Mutating a minibinder against a DUF2513 protein

The starting design is a helical, 85-residue minibinder that sits against strands and loops of a DUF2513 domain-containing protein from Pseudomonadota. All structures and binding changes here come from computer prediction, not laboratory measurement.

Target sequence: MKRNWDTIREILLKVEECTLPAEVVRLSQFPKERAAEISYHAALLIEAGLVKGQVSQTIGPEVKDFFAQRLTWEGHEFLDSIRSNVVWEKTKSTFLEKGIEMTFDLVQSGASQVAGAMLRGAFGG

Starting design: MSELDKEVVKLGIRMYKKYKNNPRFLERVPDEYIEIMEDDEDFSQNMFVVVASLQLILDIMKEDGDKSDDYKEVERLELLWFENQ

Folding the sequences together gives this model.
Amino acid sequence: MKRNWDTIREILLKVEECTLPAEVVRLSQFPKERAAEISYHAALLIEAGLVKGQVSQTIGPEVKDFFAQRLTWEGHEFLDSIRSNVVWEKTKSTFLEKGIEMTFDLVQSGASQVAGAMLRGAFGG
Amino acid sequence: MSELDKEVVKLGIRMYKKYKNNPRFLERVPDEYIEIMEDDEDFSQNMFVVVASLQLILDIMKEDGDKSDDYKEVERLELLWFENQ
Repeated sequence: MKRNWDTIREILLKVEECTLPAEVVRLSQFPKERAAEISYHAALLIEAGLVKGQVSQTIGPEVKDFFAQRLTWEGHEFLDSIRSNVVWEKTKSTFLEKGIEMTFDLVQSGASQVAGAMLRGAFGG
Repeated sequence: MSELDKEVVKLGIRMYKKYKNNPRFLERVPDEYIEIMEDDEDFSQNMFVVVASLQLILDIMKEDGDKSDDYKEVERLELLWFENQ
């Protein structure tokens, strides 16, 4: 399954909403038709160290359940870079236009450059 | 296995036996968890399934407005367990 960066952003935003230690994002909180997609991306976010959580180790299910507990420091920084819808949409269109594959590092640096350009235009001269 | 893990497992086994025939629990629990939960040794060795079953039971307790000692114990131990992860 290819990474879907909109799904990544969606999960990060949902995990950020957790306020208590036992408030976790679980697979069952998403529509069943999205279970494979959500499971895949939640596992990637935990593996990449952007989300503190656990993935089920049960034998048999190809779609694994999970507990997504909180954003890590790195998860917060990444989400902050793409939080603005305007910045996010411009970042995605730039990667698509240039034919450059998205990675966490490239998306974060690219989104920061888009935000910087917007601020320079807003402040004018 | 930590002492907190042992307490959570004991609670998980007891609460599963109490809720295993509850229609809402049966509807919501993943099918692959049922075989694990029916064997106390398998259940006690799968901390994820223990905590997942307690979360489902806590959801049901909240829906019912349960304020019993069982509710308080499940809520307390889940909070402590997640705080220590």

Residues are the binder's unless assigned to the target. In helix 5, F48 lies across target Q54 to S56 and D65 to F67, while Q55 and D59 meet target R26. In helix 6, F82 rests between the target's P21 loop and F67 strand. Helix 3 reaches the loop around target T58.

1. Problem: E78A and L79N alter helix 6, where E78 grazes target A22 and L79 rests on target P21. Is this mutant expected to bind less well than the starting design? Solution: Yes, much weaker binding is predicted. The mutant has no reliable placement, so contacts cannot explain why.

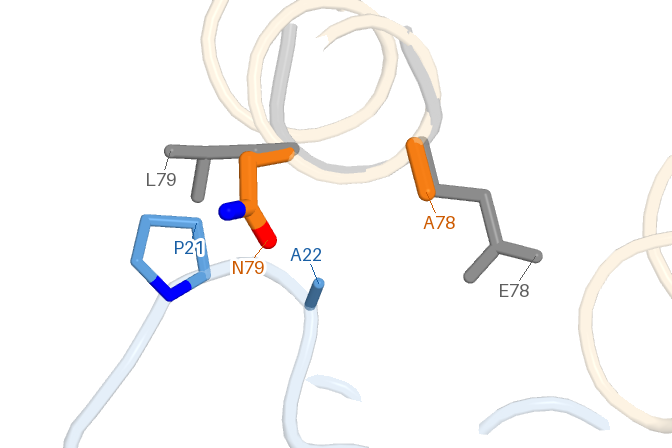
L79N and E78A on the earlier pose near target P21 and A22, with old side chains gray, new ones orange and target residues blue. Throughout, dashed lines are the polar contacts of just the one model drawn; the text follows the consensus of the predictions, so the two can differ.

2. Problem: V51F and D59W put aromatic rings in helix 5, where V51 contacts target F67 and D59 forms a salt bridge with target R26. Is this mutant a stronger binder? Solution: No, it is predicted to be far weaker. Its position is uncertain; crowding or the lost charge pair may be responsible.

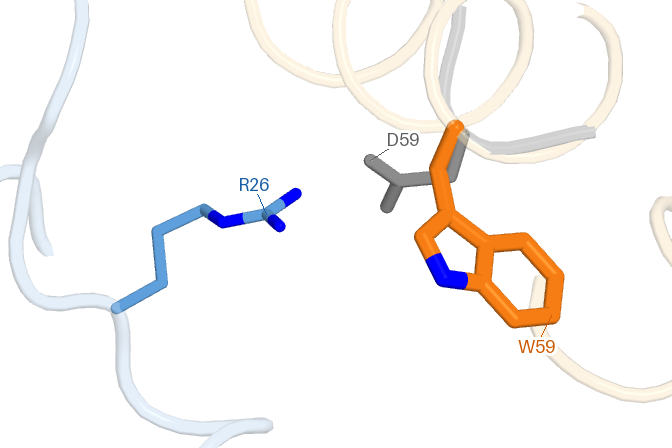
D59W beside target R26, overlaid on the earlier pose.

3. Problem: Y33 contacts target T58 and hydrogen-bonds to target D65, while F48 and F82 both touch target F67. Do Y33L, F48V and F82I leave binding intact? Solution: No, they severely impair predicted binding. No dependable complex emerges, perhaps because smaller aliphatic side chains cannot cover the surface the rings do.

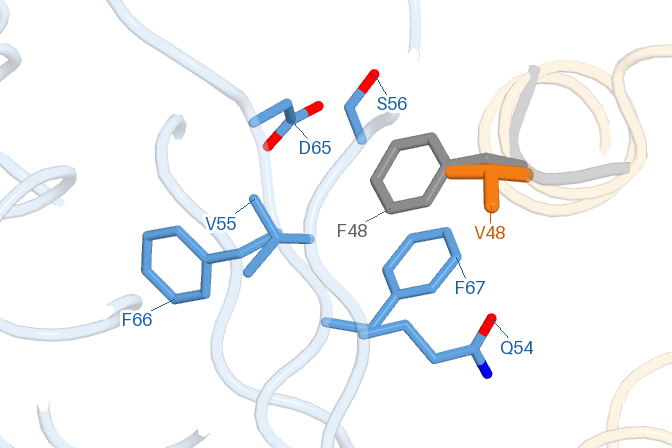
F48V on the earlier pose, facing target Q54 to S56 and D65 to F67.

4. Problem: F48 covers the patch around target F66, L56 brushes target R26, and W81 leans on target Q54. How is binding affected by F48Y, L56F and W81L? Solution: Very negatively, in the prediction. The docking is uncertain, and the effects of the added hydroxyl and the two size changes cannot be separated.

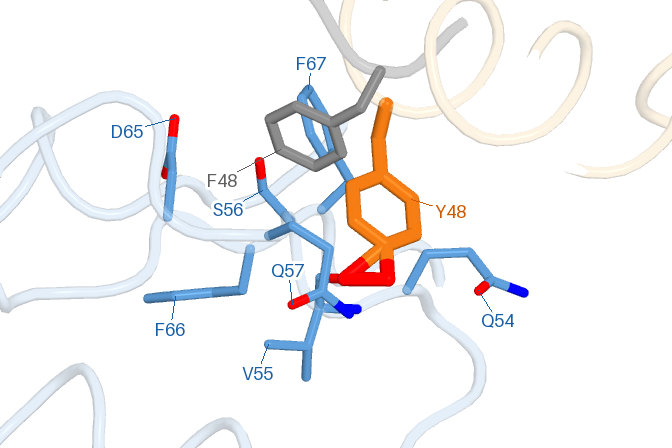
F48Y among target Q54 to Q57 and D65 to F67.

5. Problem: L56T and E78A shorten residues that only skim target R26 and A22, respectively. Gain, loss or wash? Solution: A predicted gain, and both mutations are carried forward. T56 and the A52 backbone now hydrogen-bond to target R26. P30 meets target I59 and Q85 meets target Q54, while E32 leaves target P61 and F48 loses target Q54 and V55. A small hydroxyl side chain plausibly suits arginine better than leucine does, though E78A may contribute.

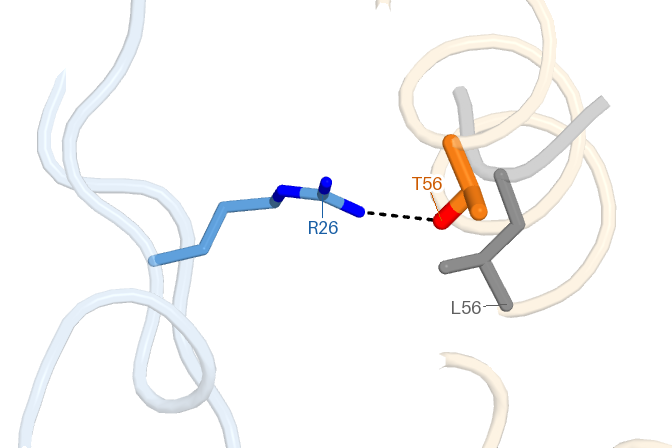
L56T next to target R26.

6. Problem: In the best design so far, N46 grazes target T58, Q55 lies against target R26, and Q85 contacts target K52 and Q54. Would one expect N46S, Q55V and Q85E to weaken binding? Solution: Yes, much weaker binding is expected. S46 has no lasting contact, V55 only brushes target V24 and R26, and E85 keeps the old contacts. Looser packing at position 55 may be part of the cost.

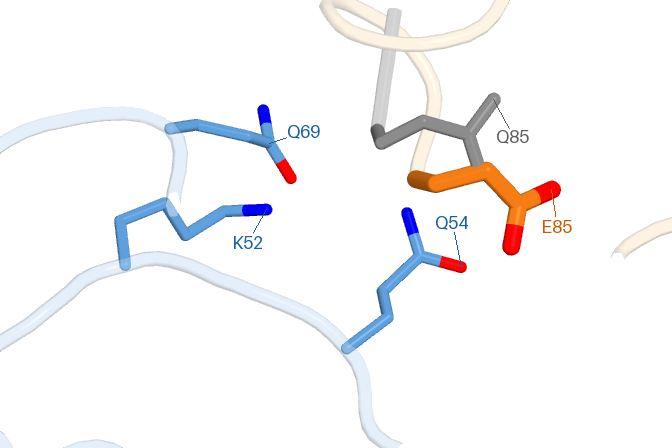
Q85E with target K52, Q54 and Q69.

7. Problem: N46Q lengthens a loop residue that skims target T58, and F48V removes the ring lying on target S56 and D65 to F67. Does this mutant bind more strongly? Solution: No, its computed binding is far weaker. It finds no convincing pose. The recurrence of F48V suggests that valine is too short for this patch.

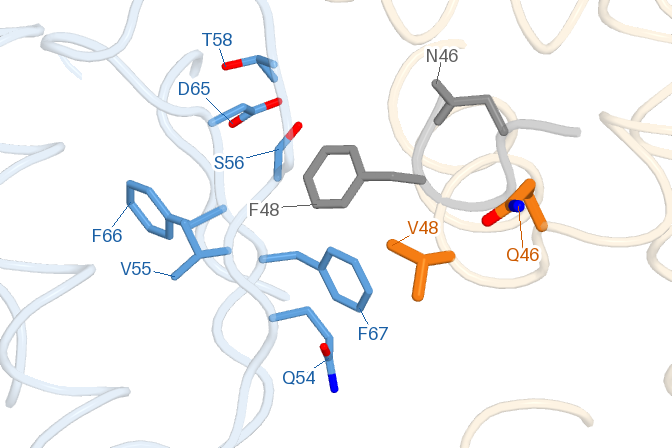
F48V and N46Q near target S56, T58 and D65 to F67.

8. Problem: E32 lightly touches target T58 and I59, while Q55 rests against target R26 and T56 hydrogen-bonds to it. Does binding survive E32R, Q55E and T56I? Solution: No, modelled binding is badly impaired. The placement is unresolved, but isoleucine lacks threonine's hydroxyl, and either charge change could also matter.

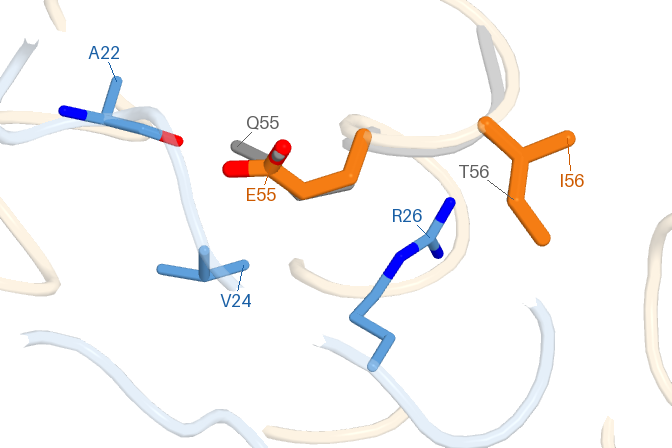
Q55E and T56I on the earlier pose, near target A22, V24 and R26.

9. Problem: P30 contacts target I59, F48 and A52 share target F67, and A52 makes a backbone hydrogen bond to target R26. How do P30D, F48V and A52V affect binding? Solution: Predicted binding falls steeply. With no trustworthy pose, the missing F48 ring is again a suspect, as is a charge placed near target I59.

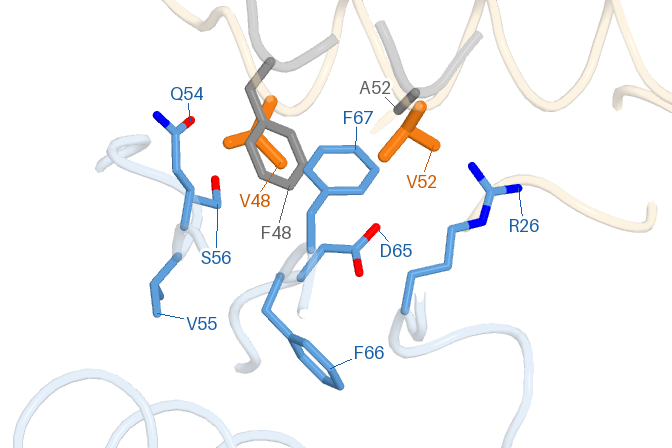
F48V and A52V with target R26, S56 and D65 to F67.

10. Problem: V51W and F82W enlarge two residues touching target F67, with F82 also meeting target V24 and Q69. Is that a gain, a loss or a wash? Solution: A large predicted loss. The binder cannot be placed reliably, possibly because tryptophan is too bulky at one or both sites.

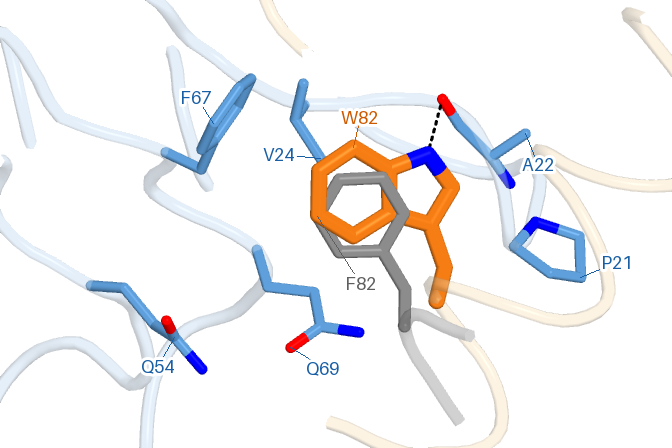
F82W amid target P21, V24, F67 and Q69.

11. Problem: I36 and N46 graze target T58, and D59 pairs with target R26. Is poorer binding expected from I36E, N46L and D59P? Solution: Yes, far poorer binding is predicted. No clear complex forms in the model. Proline removes the charge and may distort helix 5, though the other mutations could share the blame.

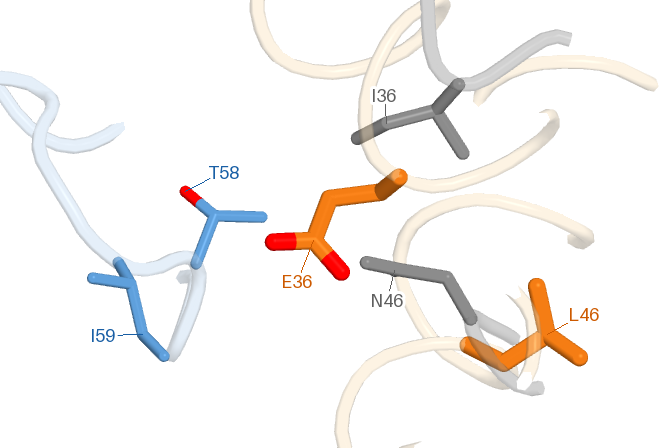
I36E and N46L near target T58 and I59.

12. Problem: E32 skims target T58 and I59, D42 has no persistent target contact, and L79 rests on target P21 and A22. Is the E32Q, D42A and L79N mutant a stronger binder? Solution: Yes, it is predicted to be much stronger, and all three mutations join the best design so far. N79 stays on target P21 and hydrogen-bonds to the target A22 backbone, Q32 brushes target V63, and A42 still has no regular partner. Y33 switches its hydrogen bond from target D65 to S56, and F48 regains target Q54 and V55. D59 loses its salt bridge, and W81 leaves target Q54. An amide plausibly suits the exposed loop backbone, but L79N is also in mutant 1, with its large predicted loss, so any benefit seems to depend on context.

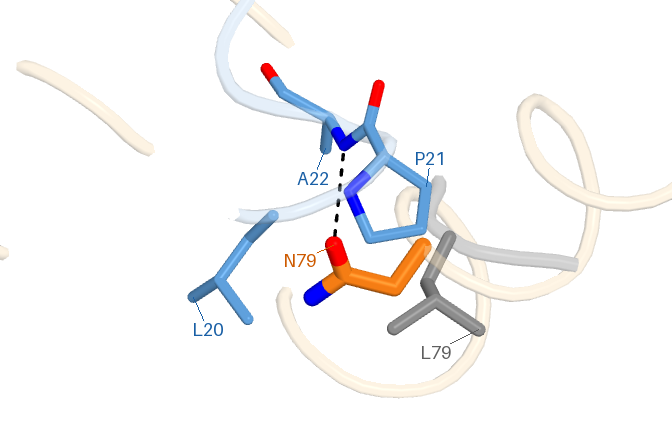
L79N beside target L20, P21 and A22.

13. Problem: R28 and Q32 lightly touch target S28 and V63, respectively, and W81 now lies on target F67. Do R28N, Q32I and W81H preserve binding? Solution: No, computed binding drops sharply. The binder shifts, with N28 hydrogen-bonding to target S56 and the target Q57 backbone, I32 grazing target Q69, and H81 disengaged. Y33 loses its bond to target S56. The new bonds apparently fail to replace what is lost.

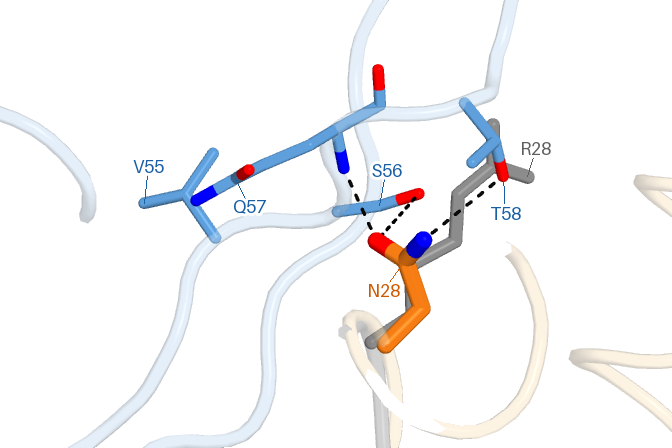
R28N near target V55 to T58, with the old binder overlaid on the new pose.

14. Problem: Y33 engages target S56 and T58, and F48 spans target Q54 to S56 and D65 to F67. How is binding affected by Y33S and F48Y? Solution: The predicted effect is strongly negative. Y48 hydrogen-bonds to target D65 and the target F66 backbone but loses target Q54 and V55. S33 makes no stable contact, Q55 loses its bond to target R26, and K62 loses a salt bridge to target E23. As may be true of mutant 4, the hydroxyl could disturb the ring's seating, though shortening Y33 might matter as much.

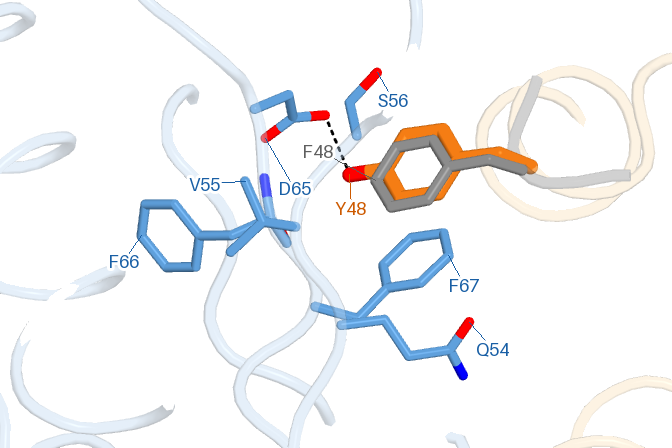
F48Y against target Q54 to S56 and D65 to F67.

15. Problem: Q55 touches target V24 and hydrogen-bonds to target R26, Q55 and N79 both bond to the target A22 backbone, and E83 rests on target P21. Do Q55V, N79F and E83D bring a gain, a loss or a wash? Solution: A large modelled loss. V55 contacts target R26 and F79 contacts target L20 and A22, while D83 scarcely reaches target P21. Nonpolar contact may not make up for the lost amide bonds here.

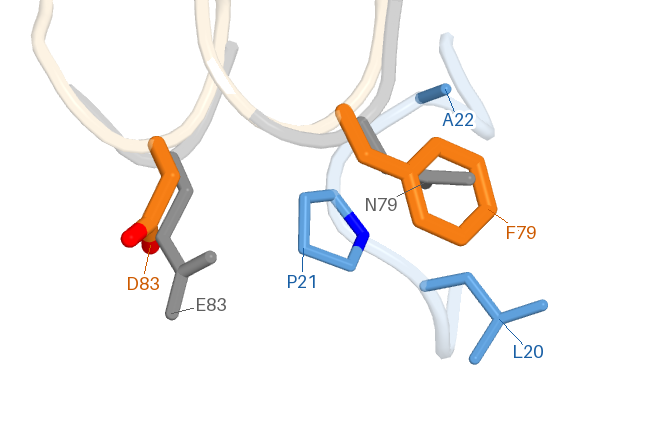
N79F and E83D along target L20, P21 and A22.

16. Problem: L58A trims a residue that grazes target A22, and E83D shortens one lying on target P21. Is this mutant expected to bind less well than the best design so far? Solution: Yes, far weaker binding is predicted. A58 loses its faint contact, but D83 still rests on target P21. These small changes do not explain so large a drop.

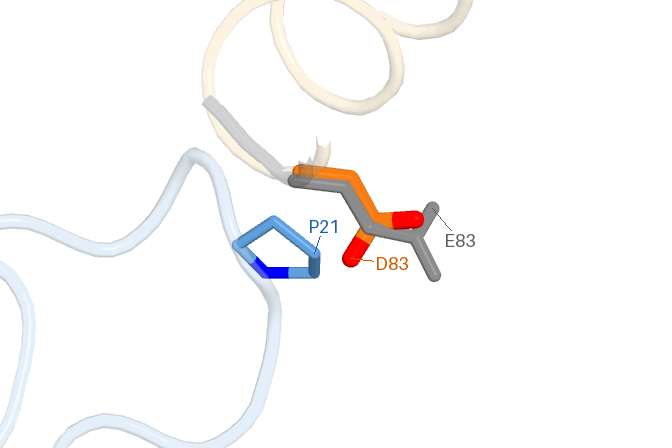
E83D next to target P21.

17. Problem: F82 sits among target P21, A22, V24, F67 and Q69, and Q85 makes a backbone hydrogen bond to target K52. Do F82D and Q85R make a stronger binder? Solution: No, a far weaker one is predicted. No pose is convincing. Aspartate probably fits this largely nonpolar site poorly, and arginine may repel target K52.

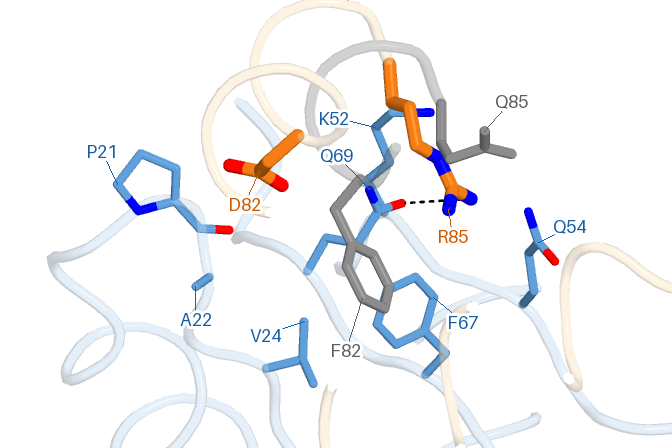
F82D and Q85R with target P21, V24, K52, F67 and Q69.

18. Problem: Q32 brushes target V63, A52 contacts target R26 and F67, and Q55 hydrogen-bonds to target A22 and R26. Do Q32E, A52Y and Q55L leave binding intact? Solution: Yes, predicted binding is essentially unchanged, and the mutations are not carried forward. E32 meets target P61, Y52 keeps its backbone bond and covers target R26, D65 and F67, and L55 touches target A22, R26 and F67. The D59 salt bridge returns, the K62 bridge goes, and F48 loses target Q54 and V55. Added packing may offset the lost hydrogen bonds, with leucine reaching farther than valine does at position 55.

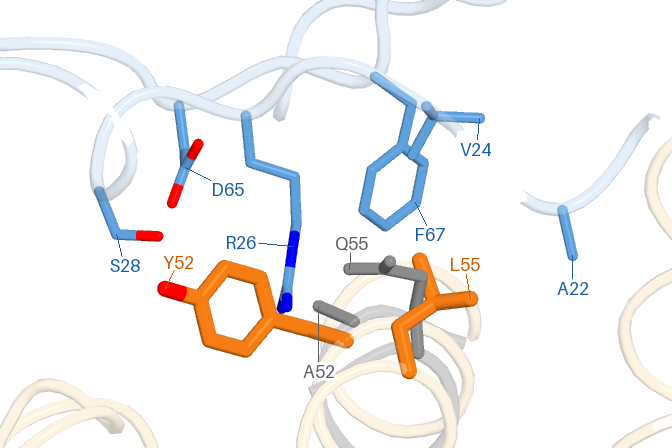
Q55L and A52Y among target A22, R26, D65 and F67.

The best design overall is mutant 12, which carries E32Q, D42A, L56T, E78A and L79N. It is predicted to bind far better than the starting design, with a confidently modelled interface.

Final design: MSELDKEVVKLGIRMYKKYKNNPRFLERVPDQYIEIMEDDEAFSQNMFVVVASLQTILDIMKEDGDKSDDYKEVERLANLWFENQ

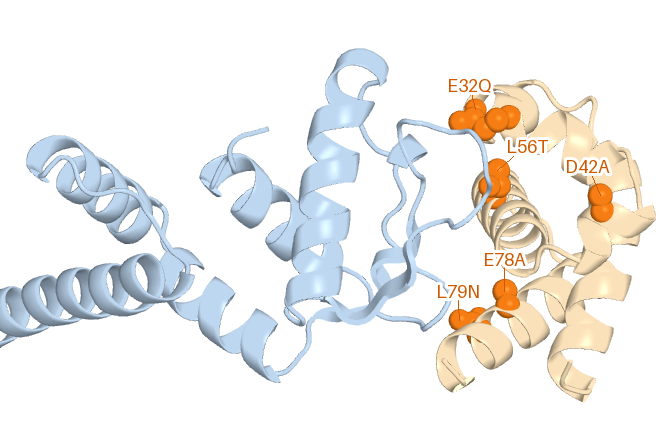
The whole final complex, with the target pale blue, the binder pale orange and side chains that differ from the start as orange spheres.

What this target wants must be inferred, since every mutant combines mutations. The predictions favor phenylalanine at positions 48 and 82, both touching target F67, supported by compact V51 and aromatic W81. Around this core they favor polar side chains of suitable reach: Y33 for target S56, T56 for target R26, K62 for target E23 and E83 against target P21. N79 suits the target A22 backbone, at least alongside the other retained mutations. Positions 52 and 55 accept alanine with glutamine or, in the company of Q32E, tyrosine with leucine.

The predictions disfavor mutants that replace either central phenylalanine, even with another aromatic residue, as well as those with a large ring at 51, valine at 55, proline at 59 or aspartate at 83. They favor added hydrogen bonds where the central packing stays in place.